Redesigning a minibinder against GrpE

The target is protein GrpE from the Parcubacteria group: MMEEEKLKDIEGKKSEPPKDEEGIIYDEANEDNARIIIENLRKKLKECRVEKQKYLDGWQRAQADFANFKRRNEEQLAEWSKILGEGLMKDILSVLDSLDAAIASNPKDQGLLTLKNQMHTVLKKHGLEEIKSVNEKFNPQLHEVVECEEGEQEHSGEIVSGEIQKGYMLNGKLLRVAKVRVRK

The starting binder is: SDDEEHKEYAPYLAQQFQVVMEQLKQAKKEAEDDDDDEEKKRKAKEALAPSLVMFLSFLAQLKRFLRARARR

The two are predicted to dock like this:
């Protein structure tokens, strides 16, 4: 509660001291100038207090918004996959495919590798996981053969020798098979 | 030391990706967490569209950037 600046000169904090006229001989012009100065200072102080309250209110609102955002985000990480429809997730996979192509063309670009790691970290928290393909045994439930090649490995069974397009699982459910090359 | 433009761009894109994903998640949850009020339900669905547009626009921009780099 703000202390009211009710200009009831009787209890005003500023105008409480009684005027002592015994030391003032001639002061009409100075008194008028002093009144103007005091009034200007009071106005500036009031404006400053209003502006201060605006910043305080704004800061408190921003703090509350951030705390609510953080809490809601942490409590609903597991629901992200449920909120994202399959169509939106396919759009995200298309971006990941473009990222993989960019990295393949620029394998020394550390910015792209950093971006990949950060996006995969975010997406893994929301239930997206990459299907392991290269050097794994071919699994028709997880992989789709799009290329075959004659291997030089003498003891290779059907082993995934290359990955043409990454496959993904969403919360343990198949979202997209990996398109692979196998070596006989 | 290296290409500072590349370093600054990648962290910025990753941060923006996280922001737009969380904004869309929040907007979609509010649109789906509707009660019996049909006026409220319609307003929540209309508020979802700007978040979806922002998300898809960012994905399109990001994909375009990545495809340009893949051509190199």
């Amino acid at each position: 509660m703000m202390e009211e600046e009710k200009l009831k000169d009787i209890e005003g904090k500023k105008s409480e001291p009684p005027k002592d006229e015994e030391g003032i001989i001639y002061d009409e012009a100075n008194e008028d100038n002093a009144r103007i100065i005091i009034e200007n200072l009071r106005k500036k102080l009031k404006e400053c207090r209003v502006e201060k309250q605006k910043y305080l209110d704004g800061w408190q609102r921003a703090q509350a918004d951030f705390a609510n955002f953080k809490r809601r985000n942490e409590e609903q990480l597991a629901e992200w996959s449920k909120i994202l429809g399959e169509g939106l997730m396919k759009d995200i996979l298309s971006v990941l495919d473009s990222l993989d192509a960019a990295i393949a063309s620029n394998p020394k670009d550390q910015g792209l590798l950093t971006l990949k790691n950060q996006m995969h970290t975010v997406l893994k928290k929301h239930g997206l996981e990459e299907i392991k393909s290269v050097n794994e045994k071919f699994n028709p439930q997880l992989h789709e053969v799009v290329e075959c090649e004659e291997g030089e490995q003498e003891h290779s069974g059907e082993i995934v020798s290359g990955e043409i397009q990454k496959g993904y699982m969403l919360n343990g459910k198949l979202l997209r098979v990996a398109k692979v090359r196998v070596r006989k | 030391s290296d290409d500072e433009e590349h370093k600054e761009y990648a962290p910025y894109l990753a941060q923006q990706f996280q922001v737009v994903m969380e904004q869309l998640k929040q907007a979609k949850k509010e649109a789906e967490d509707d009660d019996d009020d049909e006026e409220k339900k319609r307003k929540a669905k209309e508020a979802l569209a700007p978040s979806l547009v922002m998300f898809l626009s960012f994905l399109a921009q990001l994909k375009r950037f990545l495809r340009a780099r893949a051509r190199r």

All structures and binding changes described here are computed predictions for each variant, not measurements.

What happens on changing the binder's alanine 10 to isoleucine, phenylalanine 55 to valine, lysine 63 to leucine and arginine 67 to isoleucine? In that order, the original residues touch the target's Gly111, rest against Ile92, hydrogen bond to Ser94 and graze Ser98. Predicted binding is much weaker, and the binder cannot be placed reliably. No single replacement can be blamed, and the starting sequence remains the working design.

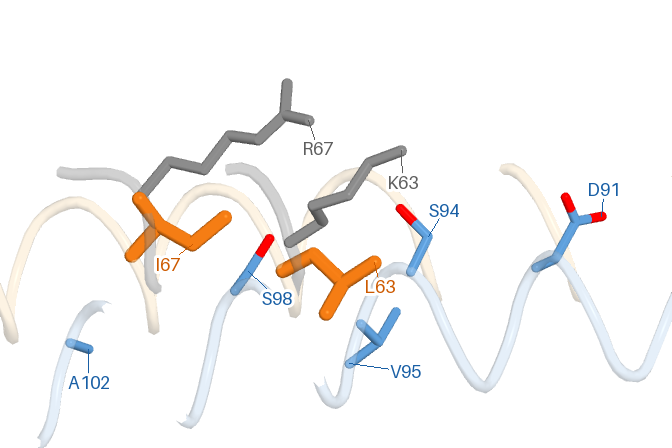
Lysine 63 to leucine and arginine 67 to isoleucine, with old side chains gray, new ones orange and target residues, including Ser94 and Ser98, blue. The close-ups each come from a single predicted structure, whose polar contacts are dashed; the description keeps to bonds found in a majority of the models.

How about alanine 14 to threonine, lysine 29 to arginine, phenylalanine 55 to leucine and leucine 59 to valine? The binder's Lys29 has no lasting contact, while its Ala14 meets target Gln118, Phe55 meets target Ile92, and Leu59 covers target Asp91, Ile92 and Val95. This set is computed to be highly unfavorable, with no dependable binding position. Shrinking two neighboring hydrophobic side chains may leave the interface underfilled.

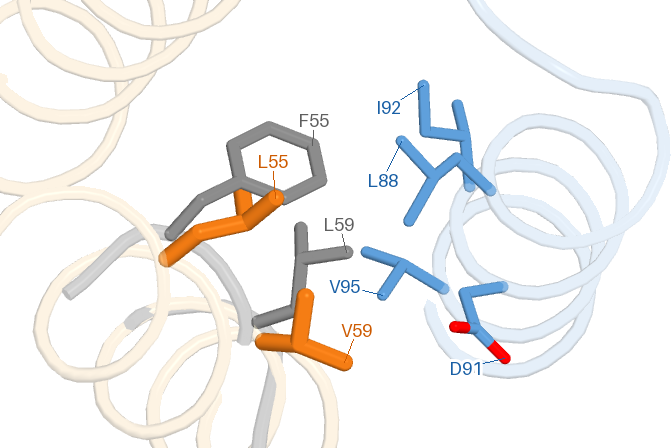
Leucine 59 to valine and phenylalanine 55 to leucine, beside target Leu88, Ile92 and Val95.

What comes of combining glutamine 26 to methionine, phenylalanine 55 to leucine, leucine 62 to tyrosine and lysine 63 to arginine? Binder Gln26 has no regular partner, Phe55 touches target Ile92, Leu62 lies against target Val95 and Met119, and Lys63 bonds to target Ser94. Predicted binding is far weaker. The modelled complex is too uncertain to show which replacement matters.

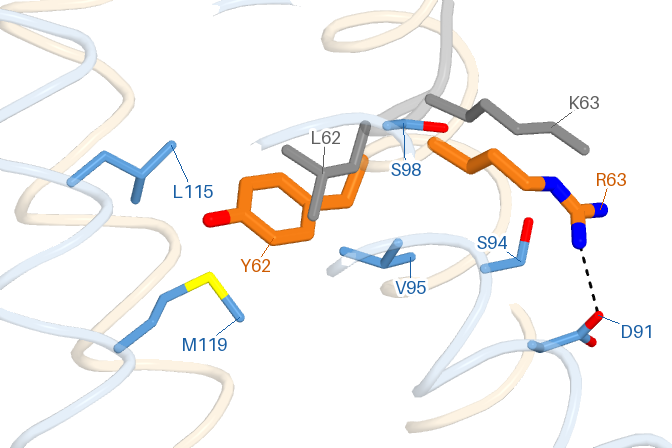
Lysine 63 to arginine and leucine 62 to tyrosine, near target Ser94, Val95 and Met119.

What does lysine 41 to phenylalanine do alone? Lys41, in the binder's second helix, has no consistent contact with the target. The replacement is computed to be unfavorable. The binder shifts, bringing its Phe41 and Lys45 against target Trp80 and its Leu24 against target Leu88, while its Leu62 leaves target Met119. The new aromatic contact may draw the binder away from a better fit.

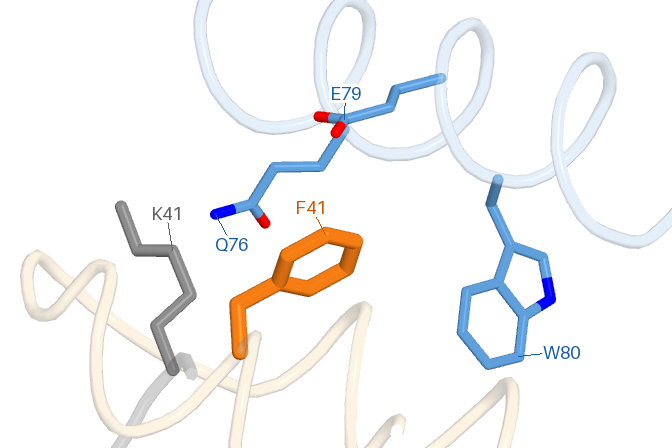
Lysine 41 to phenylalanine, with target Gln76, Glu79 and Trp80.

Does reversing a charge, lysine 28 to glutamate, matter? Lys28, in the binder's first helix, only brushes target Gly85. Predicted binding is weaker. Glu28 finds no stable partner, and the binder slides: its Ala10 moves from target Gly111 to Gln118, and its Phe17 gives up target Met119 and gains His126. The small original contact does not explain this rearrangement.

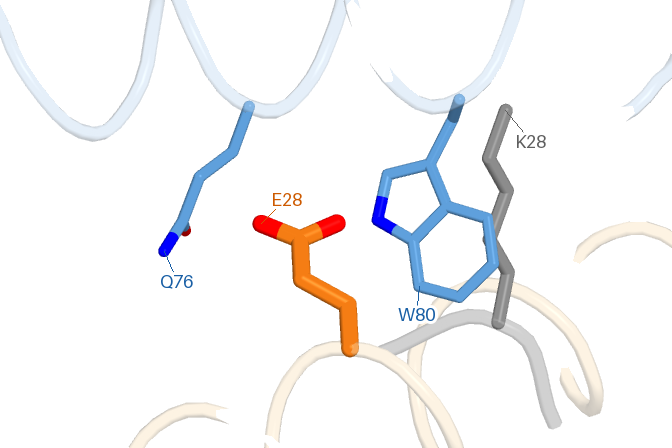
Lysine 28 to glutamate, with target Gln76 and Trp80.

How does leucine 66 to tyrosine fare? Leu66, late in the binder's second helix, sits against target Ser98 and Leu99. This design is computed to be strongly unfavorable and has no trustworthy placement. A likely reason is that the site suits a compact hydrophobic side chain better than a long ring with a polar tip.

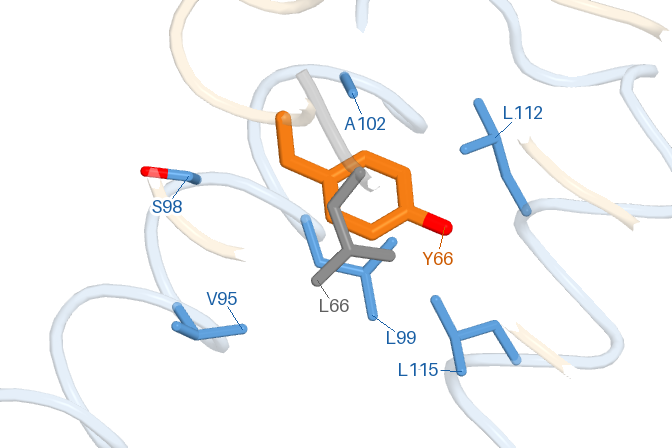
Leucine 66 to tyrosine, among target Ser98, Leu99, Ala102 and Leu112.

And leucine 59 to phenylalanine? Two turns earlier on the same binder helix, Leu59 contacts target Asp91, Ile92 and Val95. Predicted binding comes out weaker, and the new contacts are uncertain. Both side chains are hydrophobic, so the difficulty is probably one of size or shape.

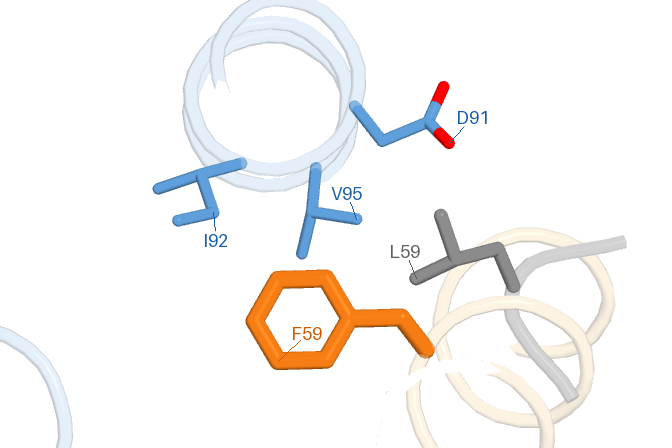
Leucine 59 to phenylalanine, facing target Asp91, Ile92 and Val95.

What follows from changing glutamate 22 to glycine? Glu22, on the binder's first helix, hydrogen bonds to target His126. Predicted binding is about the same, so the replacement is not kept. The bond disappears, while binder Tyr9 gains a contact with target Leu112. Either the bond contributes little, as is common where water competes for it, or the new contact compensates.

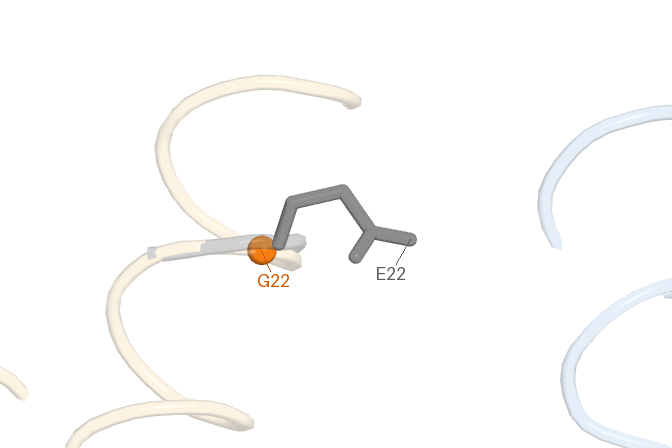
Glutamate 22 to glycine, with no target residue close enough to draw.

What if one design changes phenylalanine 17 to tryptophan, leucine 52 to phenylalanine, lysine 63 to threonine and alanine 70 to isoleucine? Binder Phe17 nestles against target Met119, Val122 and Leu123, Leu52 meets target Leu88, and Lys63 bonds to target Ser94. Binder Ala70 touches target Ala101 and Ala102, with a backbone hydrogen bond to Ser105. The combination is computed to be unfavorable, and its geometry is unresolved. Three side chains grow, so crowding is plausible.

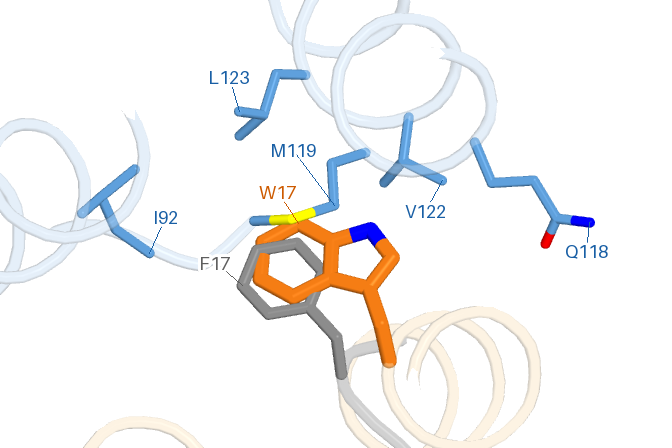
Phenylalanine 17 to tryptophan, near target Met119, Val122 and Leu123.

How do alanine 14 to lysine, lysine 28 to arginine, arginine 69 to glutamine and alanine 70 to threonine work together? Binder Ala14 touches target Gln118, Lys28 skims target Gly85, and Ala70 meets target Ala101, Ala102 and Ser105. Binder Arg69 makes a salt bridge with target Asp109 and a backbone hydrogen bond to Asn106. Predicted binding is much weaker, with no clear docking arrangement. Enlarging two contacting alanines may hold the helices apart, though neither replacement is isolated.

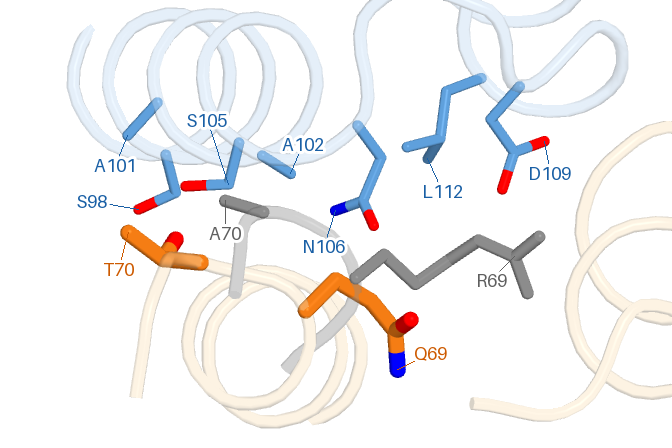
Alanine 70 to threonine and arginine 69 to glutamine, beside target Ala102, Ser105, Asn106 and Asp109.

What about phenylalanine 17 to tyrosine, glutamate 22 to leucine, glutamine 26 to asparagine and leucine 66 to arginine? Binder Phe17 occupies the patch around target Met119, Glu22 bonds to target His126, Gln26 lacks a steady partner, and Leu66 touches target Ser98 and Leu99. The result is computed to be very unfavorable. Its contacts cannot be read reliably, but putting polar groups at two hydrophobic interface positions could be costly.

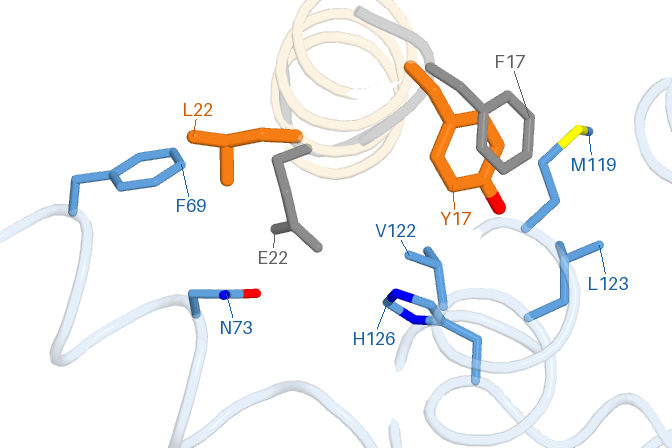
Phenylalanine 17 to tyrosine and glutamate 22 to leucine, with target Met119, Val122 and His126.

Where do leucine 13 to serine, alanine 14 to serine, glutamate 22 to glutamine and alanine 70 to glycine lead? These binder residues meet, respectively, the target's Leu115, Gln118, His126 and the patch around Ala102. Predicted binding is far weaker, and the binder's position is in doubt. Serine and glycine offer less hydrophobic surface and support helices less well than the residues they replace, which may contribute.

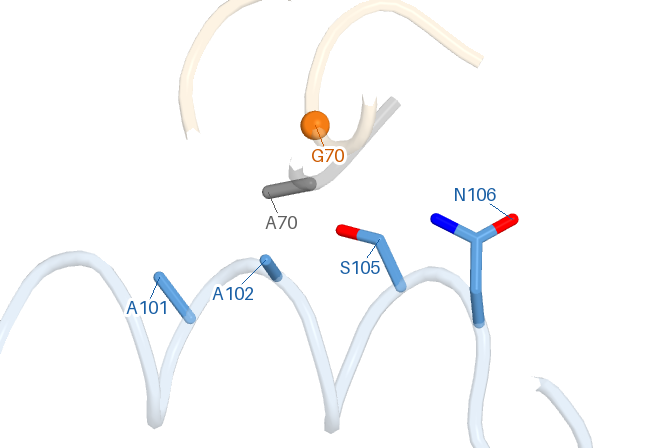
Alanine 70 to glycine, near target Ala101, Ala102, Ser105 and Asn106.

What is the effect of lysine 28 to asparagine? This puts a neutral side chain where the binder's lysine lightly touches target Gly85. It is computed to be unfavorable, without a convincing bound structure. Since glutamate also loses ground here, lysine's length or positive charge may help, but the contacts do not show how.

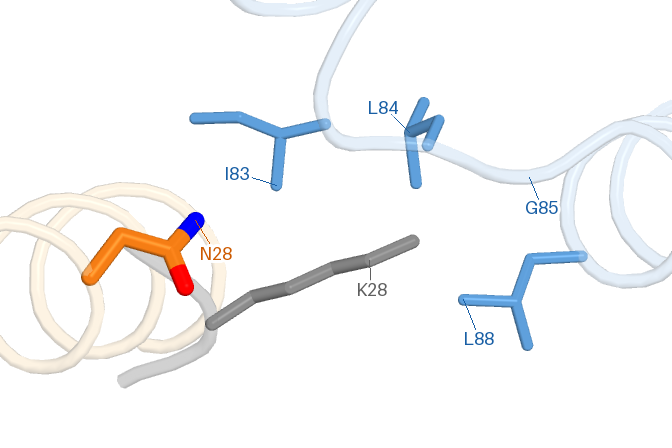
Lysine 28 to asparagine, beside target Leu84, Gly85 and Leu88.

Does valine 20 to leucine make a difference? Val20, in the binder's first helix, makes no sustained contact with the target. Predicted binding is stronger, and this becomes the working design. Leu20 has no regular target partner either, but its neighbor Met21 now reaches target Ile92. The benefit therefore seems indirect, perhaps through a change in how the binder's own helices pack.

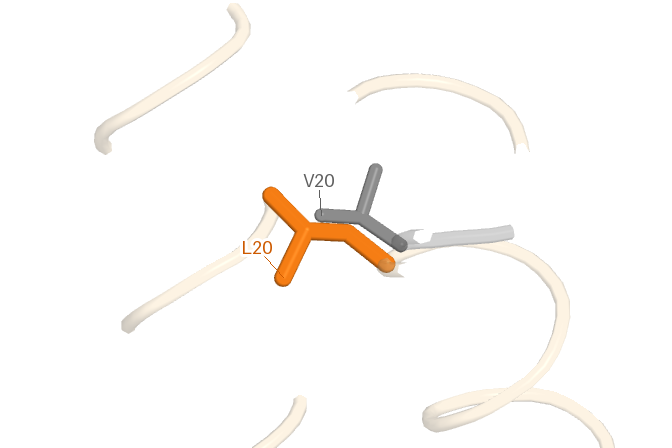
Valine 20 to leucine, with no target residue near enough to show.

What happens next door, with methionine 21 to phenylalanine? In the working design, Met21 touches target Ile92, Val122 and His126. The replacement is computed to be favorable and is carried forward alongside Leu20. Phe21 keeps those partners and adds target Leu123, while binder Leu24 gains target Leu88. The broad, rigid ring probably fills this largely hydrophobic site better than flexible methionine.

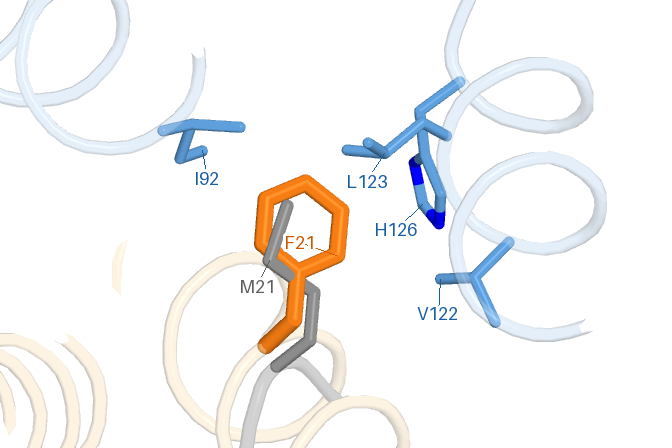
Methionine 21 to phenylalanine, among target Ile92, Val122, Leu123 and His126.

How does leucine 62 to tyrosine behave by itself? Binder Leu62 lies against target Val95 and Met119. Predicted binding is much weaker than for the working design, and no reliable complex emerges, so leucine stays. This nonpolar site probably has trouble accommodating tyrosine's bulk or its hydroxyl. The same replacement may have contributed to the loss in the earlier combination that included it.

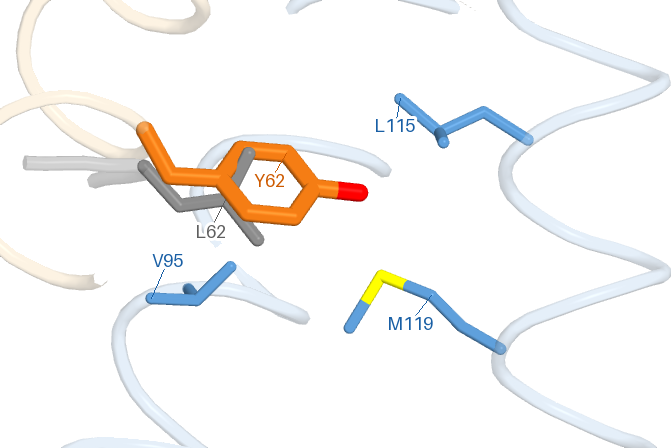
Leucine 62 to tyrosine, facing target Val95, Leu115 and Met119.

What does glutamate 46 to aspartate change? Glu46, in the binder's second helix, has no persistent target contact. Predicted binding is essentially unchanged, and the working design keeps glutamate. Asp46 finds no partner either, so shortening this side chain while preserving its charge appears to matter little.

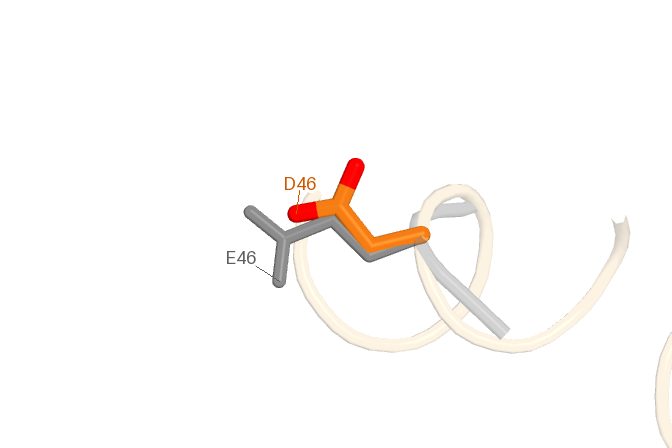
Glutamate 46 to aspartate, with no target residue within drawing range.

What results from lysine 7 to serine, proline 11 to alanine, aspartate 35 to threonine and arginine 69 to methionine? Binder Lys7 and the loop residue Asp35 have no steady partners, and Pro11 grazes target Gln118. In the working design, Arg69 retains only its backbone hydrogen bond to target Asn106. Predicted binding is stronger, and all four replacements are kept.

Binder Ser7 hydrogen bonds to target Asp109 and the backbone of target Gly111. Binder Ala11 brushes that glycine, Thr35 remains without a partner, and Met69 preserves the backbone bond. Elsewhere, binder Ala10 gains target Leu112, Ala14 gains target Thr114, and Gln18 hydrogen bonds to target Gln118. The serine's bonds and the removal of a helix-disrupting proline may seat the first helix better, but the credit cannot be divided.

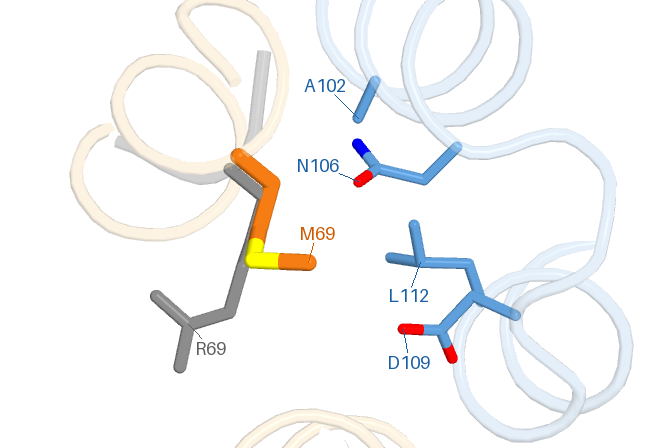
Arginine 69 to methionine, near target Ala102, Asn106, Asp109 and Leu112.

The best design overall combines these four replacements with valine 20 to leucine and methionine 21 to phenylalanine, and its predicted binding is much stronger than that of the starting binder, with a confidently modelled interface.

Its sequence is: SDDEEHSEYAAYLAQQFQVLFEQLKQAKKEAEDDTDDEEKKRKAKEALAPSLVMFLSFLAQLKRFLRAMARR

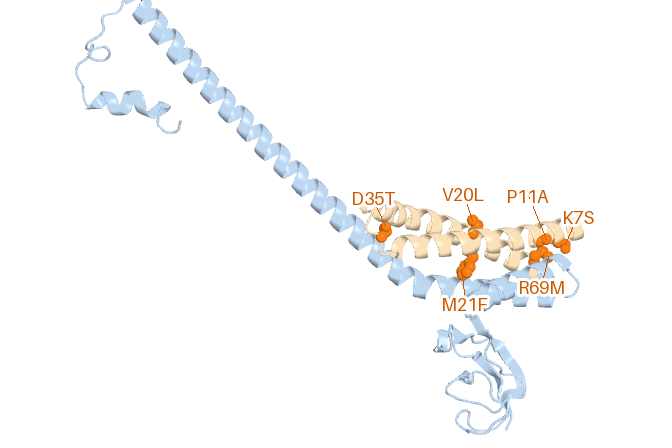
The whole final complex, with the target pale blue, the binder pale orange and side chains that differ from the start as orange spheres.

For this target, the predictions favor two helices presenting a closely fitted hydrophobic face. On the binder's first helix, Phe17 and Phe21 cover the patch around target Val122 and Leu123, with Leu20 apparently helping indirectly. On the second, Leu52, Phe55, Leu59, Leu62 and Leu66 follow the target helix from Trp80 to Ala102. Small alanines at binder positions 10, 14 and 70 lie against the target, while polar Ser7, Gln18 and Lys63 supply hydrogen bonds, though none of these six positions is tested alone. Binder Glu22 and Glu46 each tolerate the single replacement tried.

The predictions argue against phenylalanine at binder position 59, tyrosine at 62 or 66, glutamate or asparagine at 28, and a phenylalanine at 41 that reaches for target Trp80. They favor added aromatic bulk at position 21, where it extends an existing hydrophobic contact, and keeping the leucines along the second helix.